# A helical minibinder for a Nocardia SH3 domain-containing protein

The target is an SH3 domain-containing protein from Nocardia salmonicida, possibly just one domain of it.

Target sequence: MKVRLLLAAALTLGSTGLTALVGAPAAHAEQWCAWNPDTGGWYRNTTMNGPYNTYNLYTGNSSSCAKTGATVSEGAAIKLYCVEPNNANNWWAYIRTSSGAKGWVSLDNVQYNEIVAMCSS

Starting binder, 94 residues: QRARPSISEEEAEEYKRALEEALRTFKEQLEELVRNGDESGFRALLRAFRNAMNRVREAYSEEDRGALDPYDREVWSKFREQMRNVVDQLERSQ

In silico complex, binder last:
């Protein structure tokens, strides 16, 4: 009863708008700006898939982190190692580009249809 | 400095139940994907979970969210455990 109502409402409401989340952290997530998850394990081969031509790689799972200096083009093949939400519940992916560069990108800009690992244990 | 919880005990319990229900639904659907060997629905499932968690939390003011953080922490911990278990299972089967 209650279960169906809440889930259905959440699924139909989508995004809340541009600046609604400029407050205190939303959840107890793992957020680090010097974070290099292990790349020796399981990963998914996929592509960048977002609205821009090029994406910066970041040193951690937030746009507030530094950029590594590497970039990756829209549609480019990547390895997706793991994902992790930051304190604002925005999801990021740790990836490797075909050139070998590693870093974080917003998960919204990554194609994924398969189960992926969490970066924190 | 003084943060007074403005939510009632009933509201806090409703919040906890909503978070737990989002997690329960996620776990059931994730287990179904794994059981069927068809992971193609995972992106939609993860986005639905993210949206549900955001919606439940966004119903409360920044001031009130501090009092609710322990419920979020518990649910996120269980979520990570479920994901770790499923990924471990899939990795072993490869």

The site combines strand residues of the target, including R44, E84, N89 and W91, with loops carrying W42 and the stretch from Y112 to M118. The binder meets it mainly through helices 2 and 3. All structures and binding effects here are computed; none is measured.

Each variant is built on the baseline, the best design so far, and compared with it. Mutations are always in the binder, and come in pairs whose individual effects are never isolated.

## F42N and R50H

The predicted effect of F42N with R50H is a large reduction in binding. In the baseline, F42 lies against target Y112, E114 and I115, while R50 rests on target W91 and hydrogen-bonds to N89 and N90. The variant has no reliable pose, but giving up both an aromatic ring and arginine's reach plausibly costs too much.

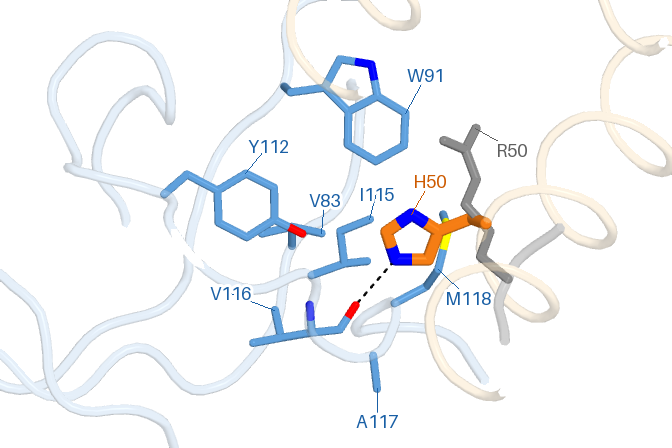
R50H near target W91, Y112 and I115, with the old side chain gray, the new one orange and target residues blue. Here and below, any dashes link polar atoms that lie close in one sampled model; only those that persist from model to model count as bonds in the text.

## Q29T and L46E

With Q29T and L46E, the binder's predicted grip loosens greatly. Position 29 makes no lasting contact either way. L46 sits on target W91; glutamate stays there and hydrogen-bonds to W91 and Y112, but the binder shifts and R50 loses its bonds to target N89 and N90. These new bonds may not repay the cost of burying a charge among aromatics.

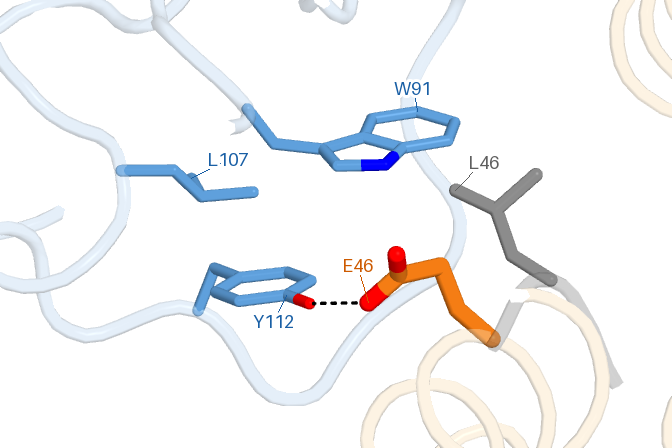
L46E beside target W91, L107 and Y112.

## R47K and E91R

R47K with E91R is probably a better binder, and becomes the baseline. K47 gives up the salt bridge to target D108 and only grazes Y112. R91 keeps the packing on target W42 and adds a hydrogen bond to the T39 backbone. Arginine suits a tryptophan face, which may outweigh the lost bridge and, as the pose shifts, the loss of R43's bond to the target V110 backbone and L90's contact with W42.

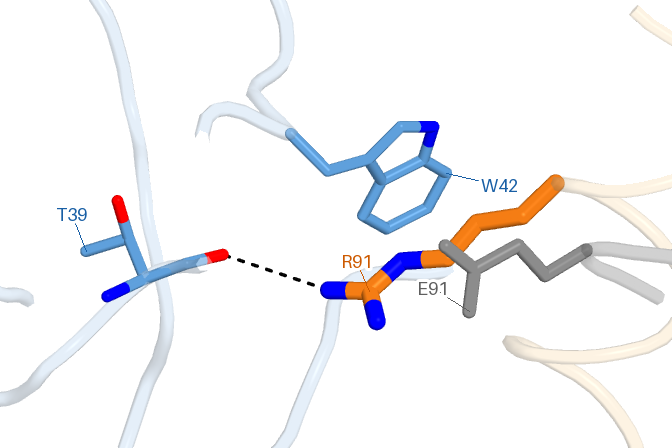
E91R beside target T39 and W42.

## M53H and W76H

Per the model, M53H with W76H probably enhances recognition, and both are carried forward. H53 packs on target N89, where methionine had no stable contact. Position 76 trades target H28 and W91 for packing on P85 and a hydrogen bond to N89. Compact, polar rings seem to suit this asparagine. In the adjusted pose, R80 loses its bonds to target H28 and S120, but L46 reaches target Y112 and R50 forms a salt bridge with D108.

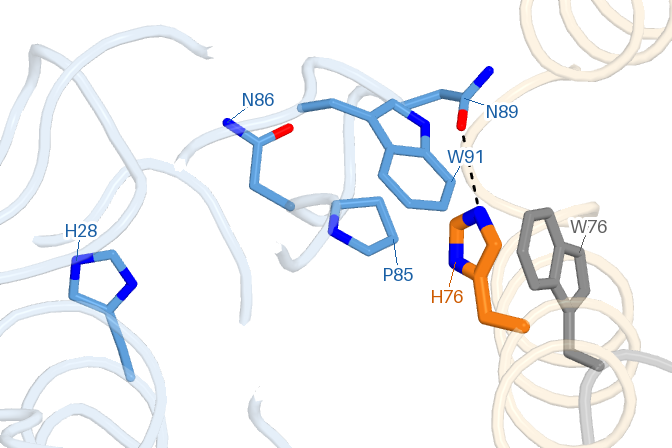
W76H among target H28, P85, N89 and W91.

## E39F and F42L

For E39F with F42L, predicted binding worsens sharply. E39 forms a salt bridge with target R44 and a hydrogen bond to the I115 backbone, neither possible for a phenylalanine side chain. Leucine also offers less surface than F42 to target Y112 and E114 through V116. No dependable pose emerges, so these explanations rest on the old contacts.

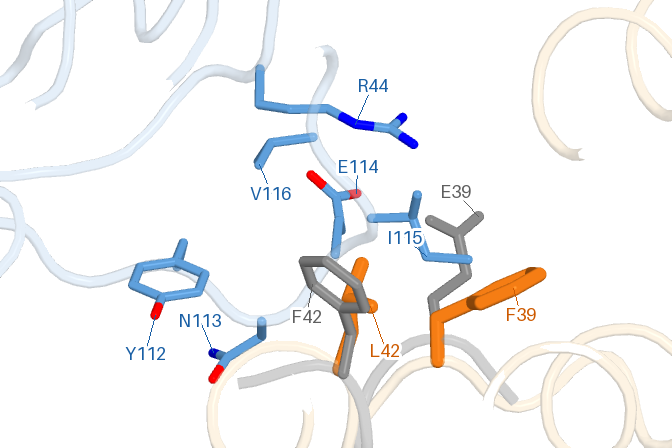
E39F and F42L near target R44, Y112 and I115, with the variant laid onto the earlier pose.

## L30Y and S40L

The L30Y and S40L variant is dropped, with far weaker predicted binding and no trustworthy pose. L30 touches target I115, and S40 makes a backbone-to-backbone hydrogen bond with target N113. Both replacements are larger and may crowd this close approach to the loop.

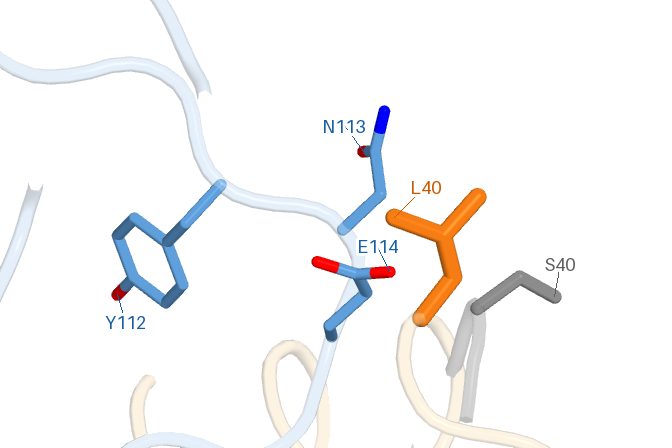
S40L near target Y112, N113 and E114, with the variant laid onto the earlier pose.

## L46I and L90F

The computed effect of L46I with L90F is a large loss of binding. I46 retains target W91 but loses Y112, while F90 adds target W42 to its I115 contact. The binder moves: H53 gains a bond to target N89, but H76 leaves P85 and N89, and S40 parts from N113. Branching near the backbone at 46, or extra bulk at 90, may unseat the helices.

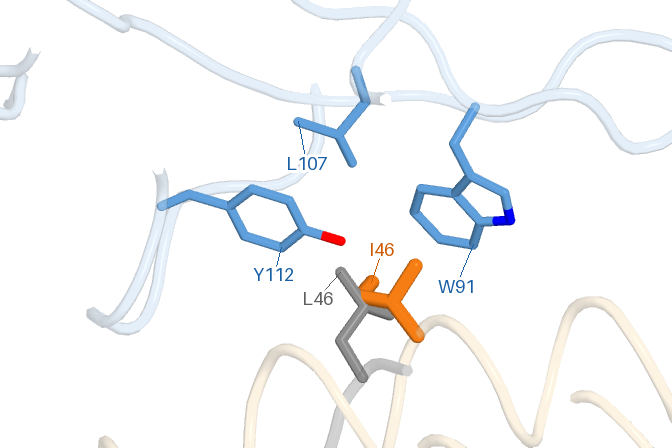
L46I beside target W91, L107 and Y112.

## F42Y and D69Q

F42Y and D69Q tighten the predicted grip, giving a new baseline. Y42 keeps target Y112, E114 and I115 but not V116, and Q69 brushes target N87, where aspartate had no persistent contact. The pose shifts, bringing R57 onto target A88 and R73 onto E30. The mutated residues' own contacts hardly explain the gain, which may come from this reseating.

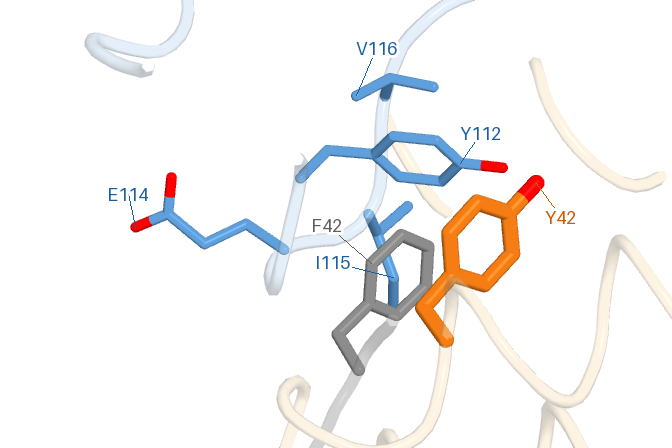
F42Y against target Y112, E114, I115 and V116.

## R43S and L46F

R43S with L46F is probably a neutral change, and is not adopted. S43 keeps target Y112 but loses Q111. F46 adds target L107 to W91 and Y112, and R57 gains N89. The hydrophobic patch appears to have room for phenylalanine, and the long arginine at 43 looks dispensable, though a gain and a loss could be cancelling.

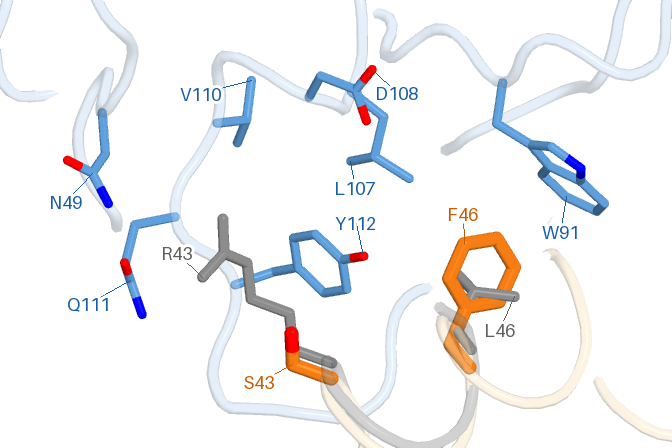
R43S and L46F near target W91, L107, Q111 and Y112.

## Y42W and R43A

In the prediction, Y42W with R43A leaves recognition about the same, so the baseline stands. The binder's new tryptophan keeps tyrosine's packing partners and hydrogen-bonds to the target E114 backbone; A43 retains target Y112 but not Q111. R50 and H53 gain bonds to target Y112 and N89 respectively, while L30 loses I115 and R73 loses E30. A larger aromatic at 42 seems acceptable.

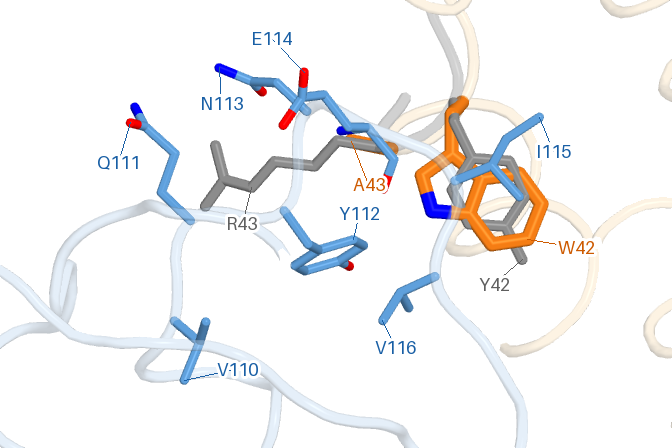
Y42W and R43A along target Q111, Y112, E114 and I115.

## L46Y and F49S

With L46Y and F49S, modelled binding falls steeply. Y46 touches target W91, L107 and Y112, just as phenylalanine did. S49 exchanges a glancing contact with target W91 for hydrogen bonds to N89. However, the binder shifts and E39 loses its hold on target R44, E114 and I115. The added hydroxyl may fit poorly, or removing F49 may undermine the binder's own core.

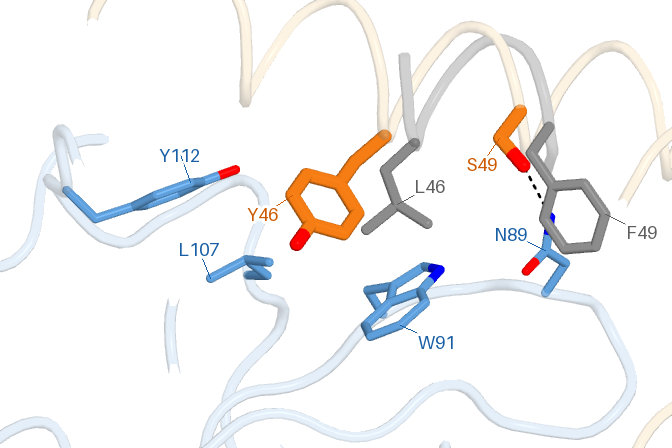
L46Y and F49S near target N89, W91 and Y112, with the old binder laid onto the new pose.

## Y42P and Q69T

The Y42P and Q69T variant is predicted to bind far worse and is discarded. P42 contacts target N113, E114 and I115 but not Y112, and T69 loses the faint contact with target N87. Proline removes the aromatic ring and may distort helix 2, consistent with a shifted pose in which E39 leaves target R44 and L30 leaves I115.

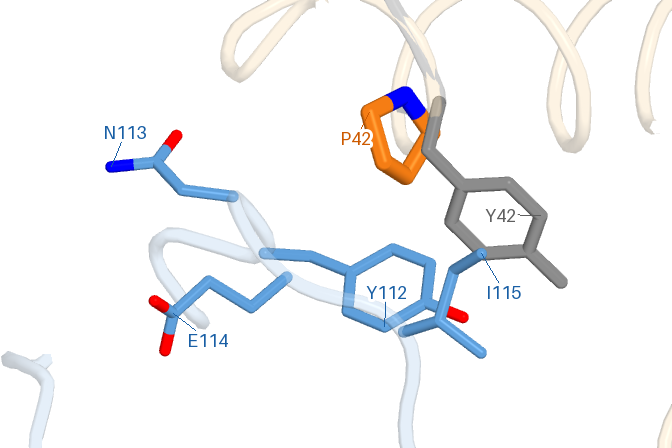
Y42P along target Y112 to I115, with the old binder laid onto the new pose.

## G66L and R73M

The expected effect of G66L with R73M is neutral, and the baseline is unchanged. Position 66 has no regular target partner before or after. Methionine packs on target E30 as arginine does, suggesting that this contact does not need a positive charge.

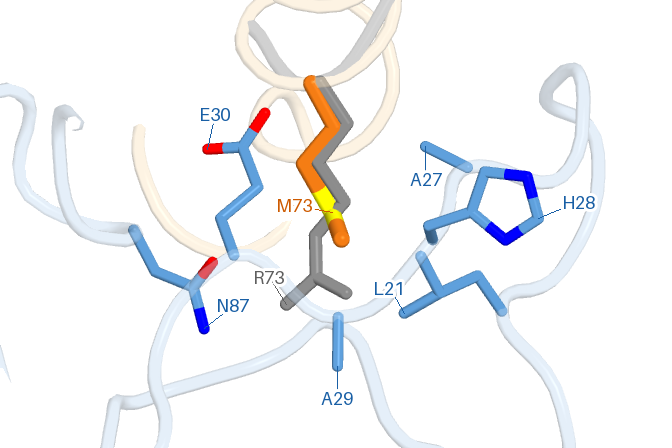
R73M near target H28, E30 and N87, with the old binder laid onto the new pose.

## Y42L and R43Y

Y42L and R43Y loosen the predicted grip considerably. L42 still touches target Y112, E114 and I115; Y43 keeps target Y112 but loses Q111, and E39 slips off E114. These modest changes explain little of so large a drop. Leucine may cover the loop less well than a ring, or tyrosine may be awkward at 43.

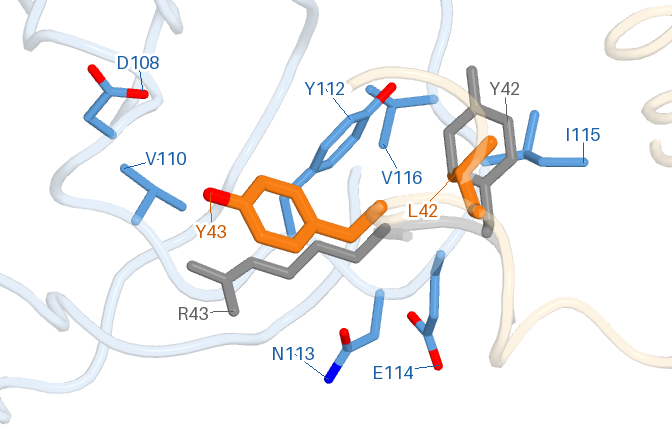
Y42L and R43Y beside target Y112, E114 and I115.

## S40P and R73Y

S40P with R73Y is probably a much worse binder, and yields no convincing pose. Proline lacks an amide hydrogen and constrains the backbone, so it could disrupt S40's pairing with target N113. A rigid tyrosine might also fit poorly by target E30, where flexible arginine and methionine both sit.

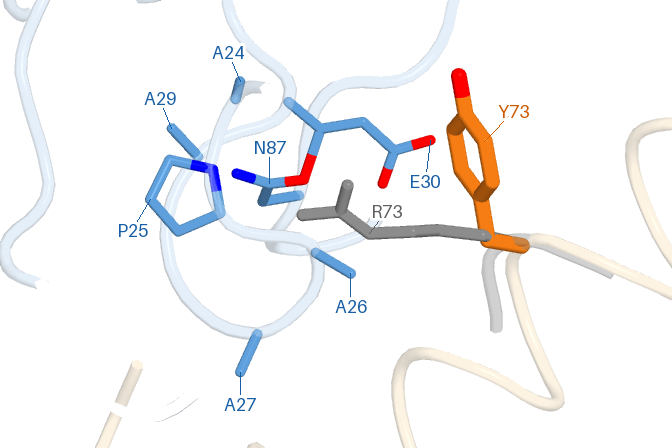
R73Y near target A27, E30 and N87, with the variant laid onto the earlier pose.

## R43I and R91N

According to the model, R43I with R91N severely impairs recognition. I43 keeps target Y112 and swaps Q111 for N113, while binder N91 still touches target W42. The pose shifts, and L90 gains target W42 too. The contacts offer no clear cause; isoleucine's branching may disturb helix 2, or asparagine may cover the tryptophan less well than arginine.

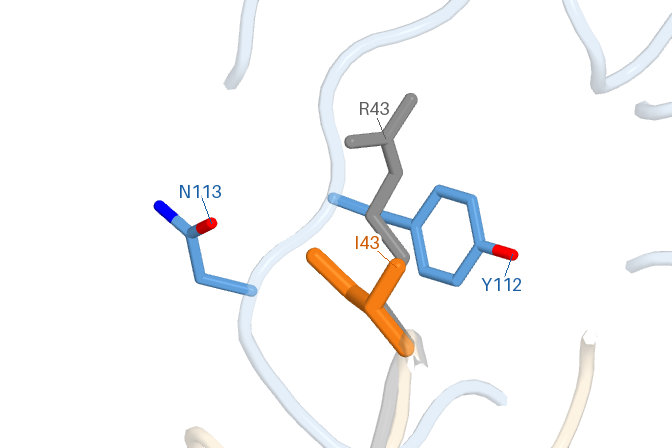
R43I beside target Y112 and N113, with the old binder laid onto the new pose.

## R57K and F79T

For R57K with F79T, predicted binding worsens, and neither is kept. R57's packing on target A88 gives way to light contacts with N87, A88 and N89. F79 spans target W91 and M118, whereas threonine reaches only M118. The binder shifts, with R43 leaving target Q111 and R73 leaving E30. Lost aromatic cover over W91 is a plausible contributor.

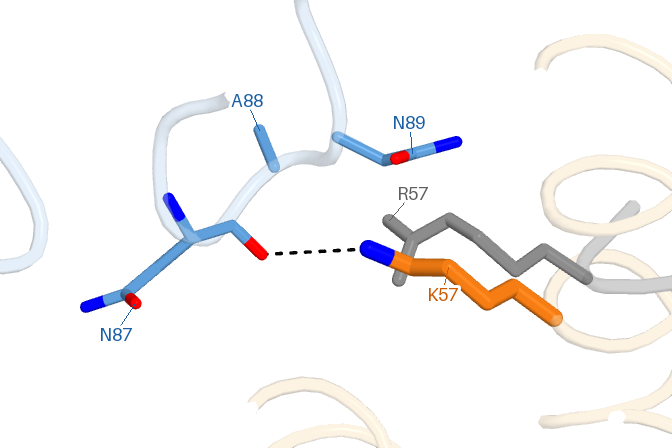
R57K beside target N87, A88 and N89.

## Y42R and R50L

The Y42R and R50L variant is set aside, with much poorer predicted binding. R42 replaces tyrosine's broad packing with a hydrogen bond to the target N113 backbone. L50 packs on target W91 and Y112 but cannot form the salt bridge to D108. The binder adopts a different pose, suggesting that one or both original residues help to orient it.

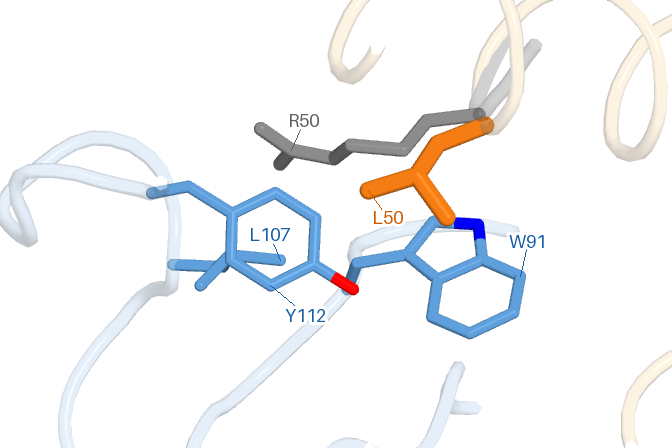
R50L near target W91, L107 and Y112, with the old binder laid onto the new pose.

## The final design

The best design carries F42Y, R47K, M53H, D69Q, W76H and E91R. It is predicted to bind far better than the start, with a confidently modelled interface.

Final sequence: QRARPSISEEEAEEYKRALEEALRTFKEQLEELVRNGDESGYRALLKAFRNAHNRVREAYSEEDRGALQPYDREVHSKFREQMRNVVDQLRRSQ

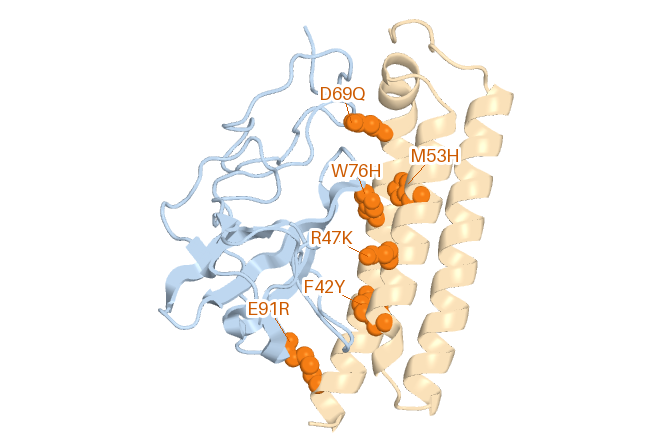
The final complex, with the target pale blue, the binder pale orange and side chains that differ from the start as orange spheres.

## What this target wants from a binder

The predictions favor hydrophobic cover for the target's exposed aromatic and aliphatic residues. Binder position 42 does best with an aromatic, tyrosine or tryptophan, against target Y112, E114 and I115. Position 46 suits leucine or phenylalanine over target W91 and Y112, and F79 spans W91 and M118. Binder L30, V86 and L90 gather around target I115, while M83 meets M118 and V87 meets W42, although 83, 86 and 87 are untested.

Around this packing, the favored polar residues are E39 against target R44, S40 backbone-paired with N113, R50 between W91 and D108, histidines at 53 and 76 by N89, and R91 on W42. Binder position 43 tolerates serine or alanine, and 73 tolerates methionine.

The predictions disfavor variants with a non-aromatic residue at 42; glutamate, isoleucine or tyrosine at 46; leucine or proline at 40; tyrosine or isoleucine at 43; or replacements for E39, R50 or F79. Each warning comes from paired mutations, so a partner may share the blame. Added contacts alone are a poor guide: several variants gain them while disturbing the pose, and are predicted to bind worse.